A lysine stands out from one helix of the target, a bacterial RidA family protein, offering a positive charge at a site otherwise rich in acidic and aromatic side chains. The binder is a nanobody, with residues numbered sequentially along each chain. All structures and all changes in binding described here are computed, and none has been checked by experiment.

Target: MFKPISTNQAPAAIGPYSQAVDLGNMLFISGQIPLDPNTMEFVSEDIEAQTHQVMKNVGAILKEAGLDYQHLAKASIFLDSMDDFSKVNDIYASYLSEPYPARAAVEVSRLPKGAKVEIEAIAVKN

Starting nanobody: QVQLVESGGGLVQPGRSLRLSCAASGYTLSSSILAWYRQAPGKQRELVASIVKNGIIFYADSVKGRFTISRDNGKNTVYLQMNSLKPEDTAVYYCNVPVEDYWGQGTQVTVSS

That lysine, target K56, is met by the binder's Y37, N96 and D101. Nearby, the binder's CDR1 and CDR3 loops touch target Y95, while CDR2 lies along the helix bearing target D90, I91 and S94.

## I33V and V99F

The mutant bearing I33V in CDR1 and V99F in CDR3 likely forms a far looser complex than the starting design. Originally, I33 rests against target S94 and Y95, and V99 against target Y69 and Y95. The mutant has no reliable pose, so neither the shortened side chain nor the added ring can be singled out.

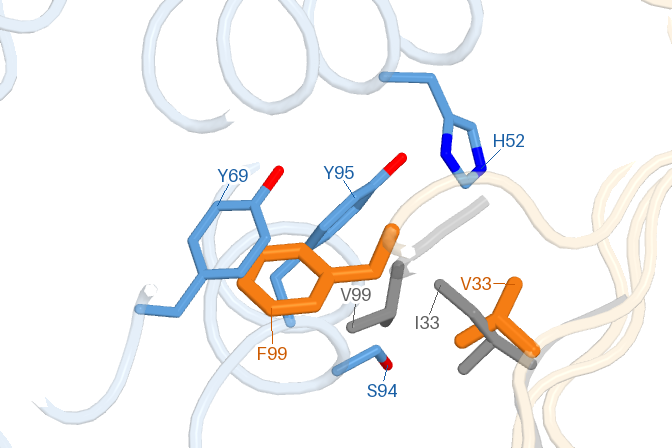
I33V and V99F, laid onto the earlier pose near target Y69, S94 and Y95, with old side chains gray, new ones orange and target residues blue. Dashes in these pictures mark polar contacts in a single prediction; the text goes by what most predictions agree on, which may be fewer bonds.

## P98G and V99T

Two CDR3 swaps, P98G and V99T, bring a predicted improvement in binding. Glycine gives up proline's contact with target Y95, while threonine, shaped much like valine, still touches target Y69 and Y95. A freer loop or a more polar side chain may help, but their effects cannot be separated. This mutant becomes the current lead.

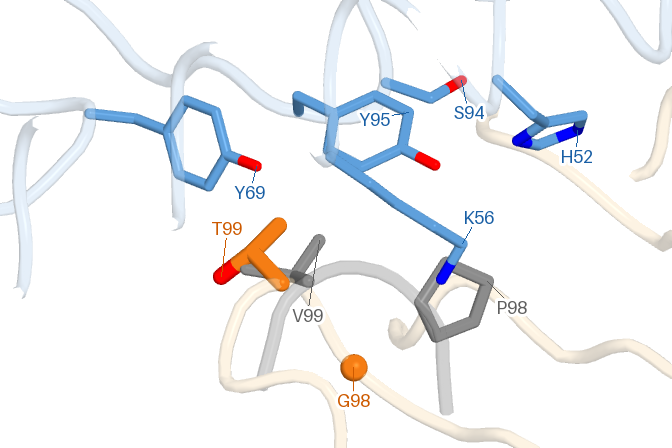
P98G and V99T near target Y69 and Y95.

## I56K

With I56K in CDR2, the modelled interaction is reinforced. Isoleucine merely leans on target D90, whereas lysine keeps that contact and adds a salt bridge, a plausible source of the gain. Binder N54 also gains a hydrogen bond to D90, and binder V52 reaches target I91. The swap joins the current lead.

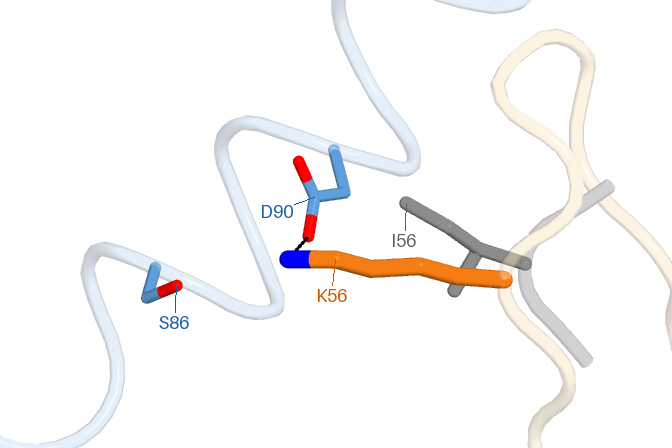
I56K beside target S86 and D90.

## S50Y

For the S50Y mutant, binding probably deteriorates sharply. The small CDR2 serine sits against target H52 and hydrogen-bonds to it. With tyrosine, no dependable pose emerges, suggesting too little room for a ring. Serine stays.

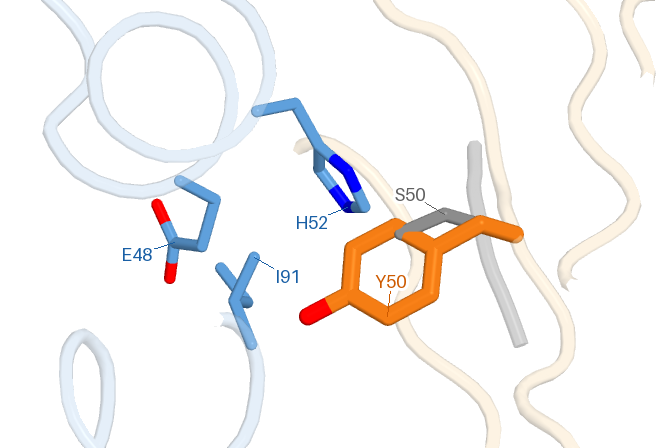
S50Y near target E48, H52 and I91.

## S31N

The complex with S31N in CDR1 is likely about as tight as that of the current lead. Neither serine nor asparagine makes a lasting contact with the target, which fits the indifference. The swap is not kept.

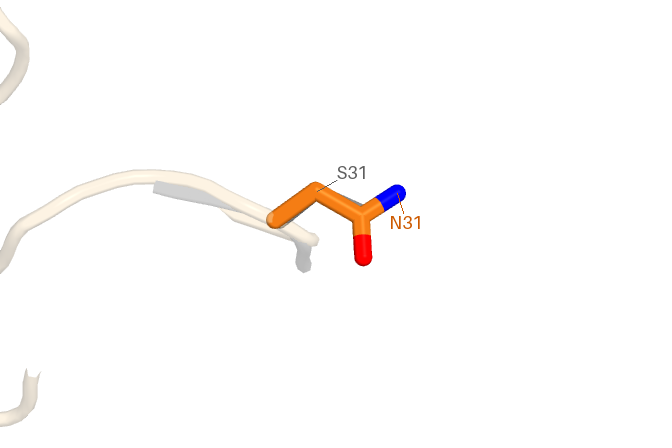
S31N, with no target residue close enough to be drawn.

## V52H and F58R

Swapping in V52H and F58R, both in CDR2, brings a steep predicted decline. In the current lead, V52 touches target I91 and S94, and F58 lies across target E48, K87, D90 and I91. Replacing both hydrophobic side chains with polar ones leaves no trustworthy pose. Either swap could be responsible, and both are dropped.

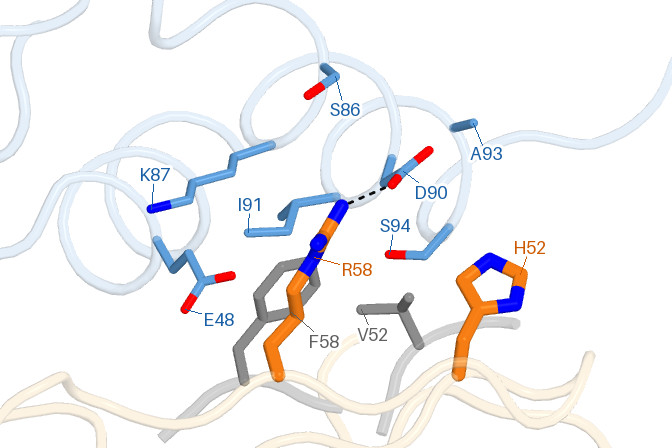
V52H and F58R near target E48, K87, D90, I91 and S94.

## I33L and K53F

With I33L in CDR1 and K53F in CDR2, the computed interaction is severely undermined. In the current lead, I33 touches target S94 and Y95, while K53 lies against S94 and hydrogen-bonds to the target backbone at S94 and L96. The mutant cannot be placed with confidence, so the cost of each swap is unknown. Neither is kept.

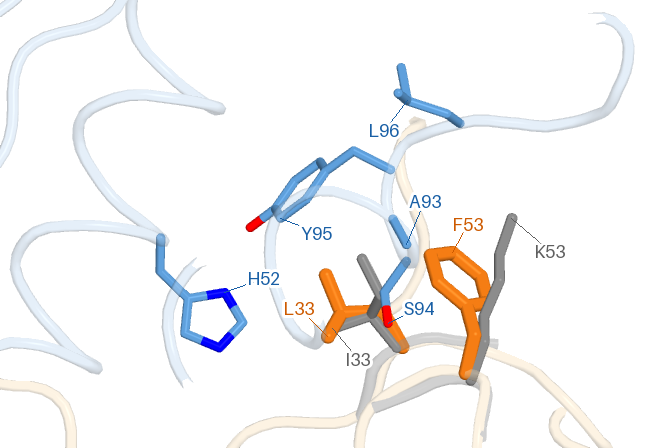
I33L and K53F, laid onto the earlier pose near target S94, Y95 and L96.

## K56T

For the binder's K56T mutant, binding probably weakens. The salt bridge to target D90 disappears, and threonine hardly grazes that residue, apparently too short to pair with it. Binder N54 loses its hydrogen bond to D90, and binder F58 its contact with target K87. Lysine stays.

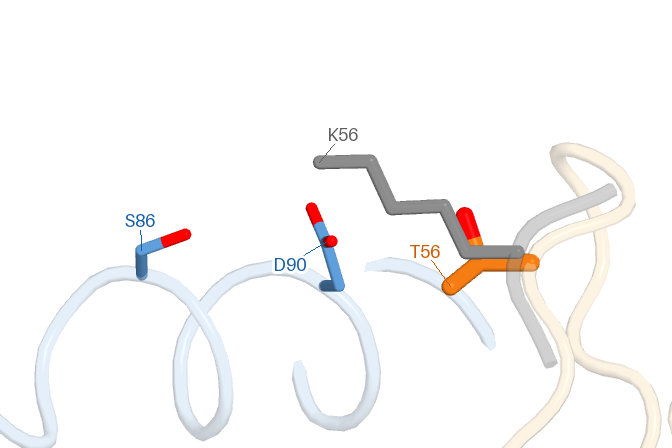
Binder K56T beside target S86 and D90.

## N96S

The complex bearing N96S in CDR3 is likely much looser than that of the current lead. Asparagine hydrogen-bonds to target K56, but the shorter serine scarcely reaches it, and binder S50 lies less snugly against target H52. Polarity without sufficient reach seems inadequate here, and asparagine stays.

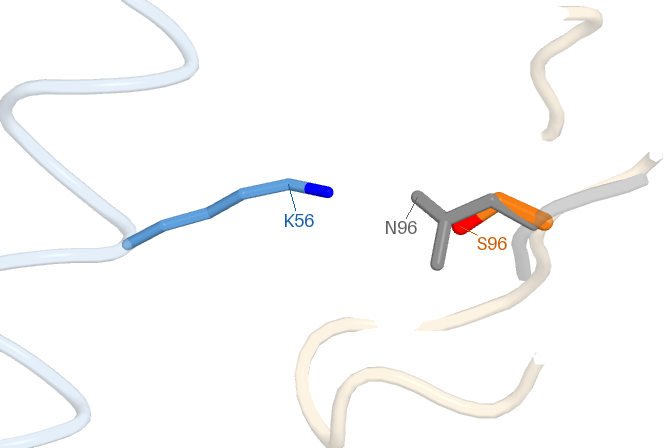
N96S facing target K56.

## V52S

The V52S swap causes a large predicted decline. Valine touches target I91 and S94, while serine only brushes S94. The binder's K53 backbone loses its hydrogen bond to S94, and its N54 loses the one to target D90. New contacts appear elsewhere, including binder I33 and L47 against target H52, but evidently do not make up for the missing hydrophobic bulk. Valine stays.

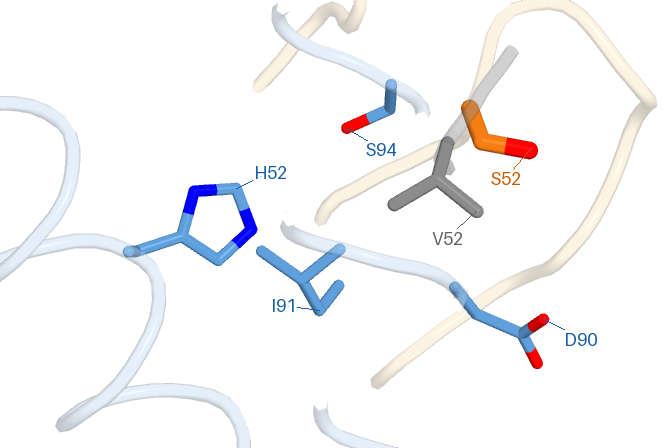
V52S near target H52, D90, I91 and S94.

## V52L

With V52L, the modelled interaction is strengthened. Leucine keeps valine's contacts with target I91 and S94 and extends to D90, probably filling the space along this helix better. Binder F58 trades target K87 for D46, binder S50 eases away from target H52, and binder N54 loses its hydrogen bond to D90, which therefore seems dispensable. The swap enters the current lead.

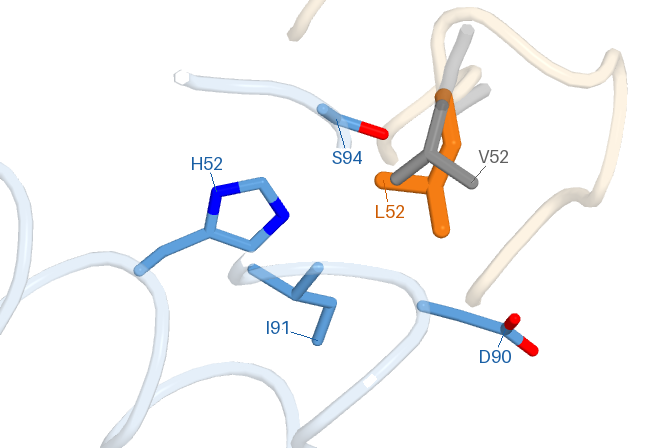
V52L near target H52, D90, I91 and S94.

## K56N

For the binder's K56N mutant, binding probably persists about unchanged. Asparagine replaces the salt bridge to target D90 with a hydrogen bond, and binder N54 regains its own bond to D90. This position seems to need a polar partner that reaches the aspartate, with charge optional. The current lead keeps lysine.

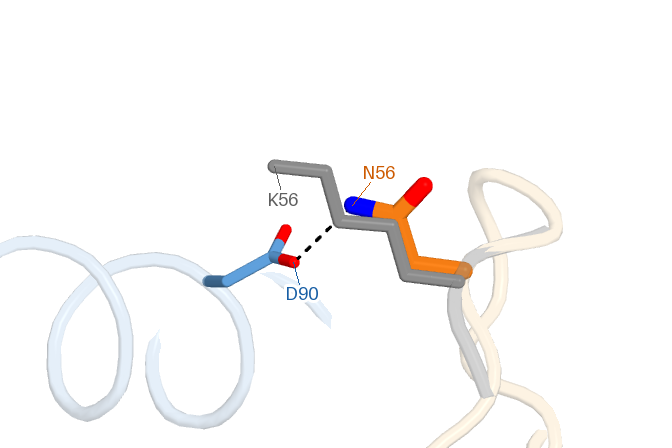
Binder K56N beside target D90.

## L52F

The complex bearing L52F is likely far looser than that of the current lead. Leucine fits against target D90, I91 and S94, but phenylalanine yields no credible pose. Since serine also fares poorly, the space appears to suit a medium aliphatic side chain, with a rigid ring too bulky. Leucine stays.

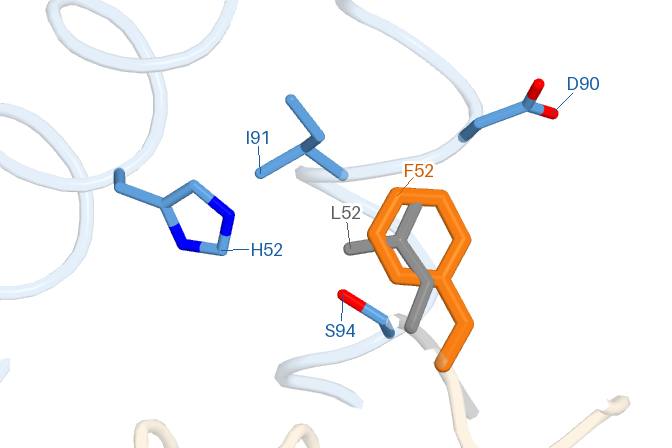
L52F near target H52, D90, I91 and S94.

## K53P

The K53P swap makes no appreciable difference to predicted binding. Proline still touches target S94, but lacks lysine's hydrogen bonds to the target backbone at S94 and L96, as well as the bond from the binder's own backbone to S94. These bonds appear to be expendable. The current lead is unchanged.

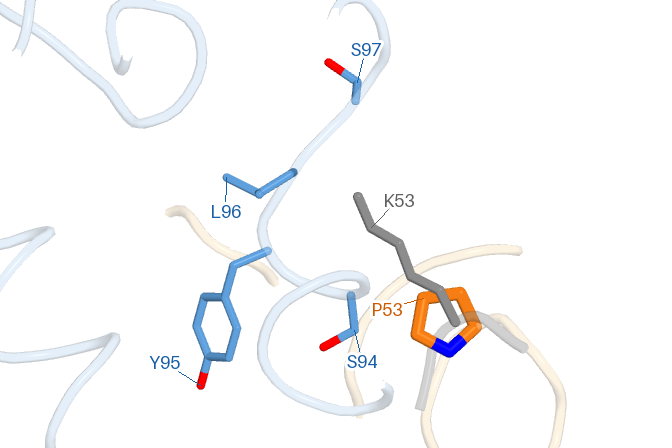
K53P near target S94, Y95, L96 and S97.

## K53T

With K53T, the computed interaction is essentially undisturbed. Threonine, like proline, stays against target S94 without lysine's hydrogen bonds, suggesting that neither length nor positive charge is required. The swap is not adopted.

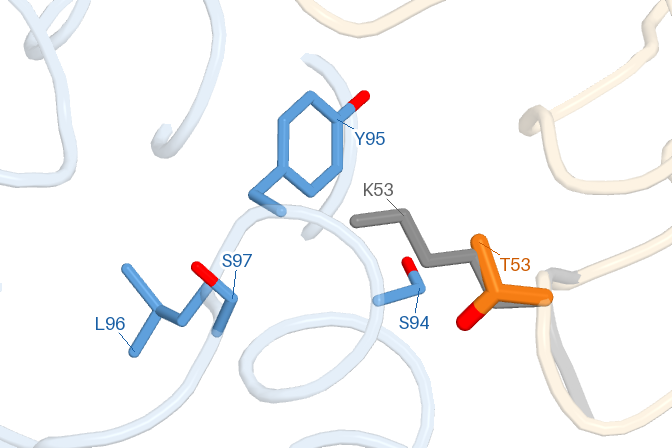
K53T near target S94, Y95, L96 and S97.

## K53D

For the K53D mutant, binding probably deteriorates greatly. Aspartate touches target S94 and loses the same hydrogen bonds as proline and threonine, so that loss does not explain the result. Binder T99 also parts from target Y69. A negative charge may be unwelcome beside the backbone carbonyls at this helix end, though the contacts do not establish it. Lysine stays.

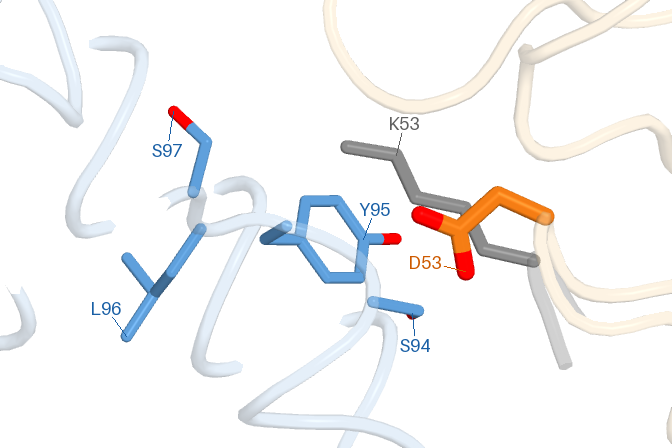
K53D near target S94, Y95, L96 and S97.

## The resulting design

The best design overall carries V52L, I56K, P98G and V99T. It has a confidently modelled interface and is predicted to bind far better than the starting nanobody.

Final nanobody: QVQLVESGGGLVQPGRSLRLSCAASGYTLSSSILAWYRQAPGKQRELVASILKNGKIFYADSVKGRFTISRDNGKNTVYLQMNSLKPEDTAVYYCNVGTEDYWGQGTQVTVSS

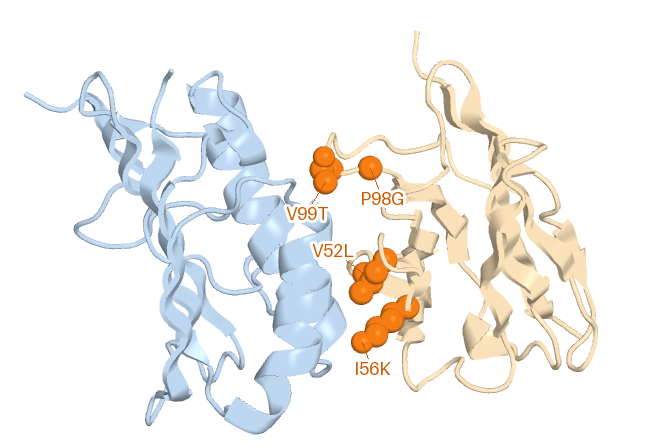
The whole final complex, with the target pale blue, the binder pale orange and side chains that differ from the start shown as orange spheres.

## What this target wants

Along the target's D90 to S94 helix, the predictions favor a medium aliphatic side chain at binder position 52, with leucine ahead of valine, and a polar partner for D90 at binder position 56, either lysine or asparagine. Opposite target K56 they favor asparagine at binder position 96, with D101 supplying a salt bridge that no mutant tests. Beside target H52, they favor keeping the small binder S50.

Binder G98 and T99 are favored as a pair near the target's tyrosines. Binder I33 and F58 also sit in the interface and are prudent to keep, although each is swapped only alongside another residue. Binder position 53 accepts lysine, proline or threonine, and position 31 accepts serine or asparagine.

The predictions argue against aromatic rings at binder positions 50 and 52, serine at 52 or 96, isoleucine or threonine at 56, and aspartate at 53.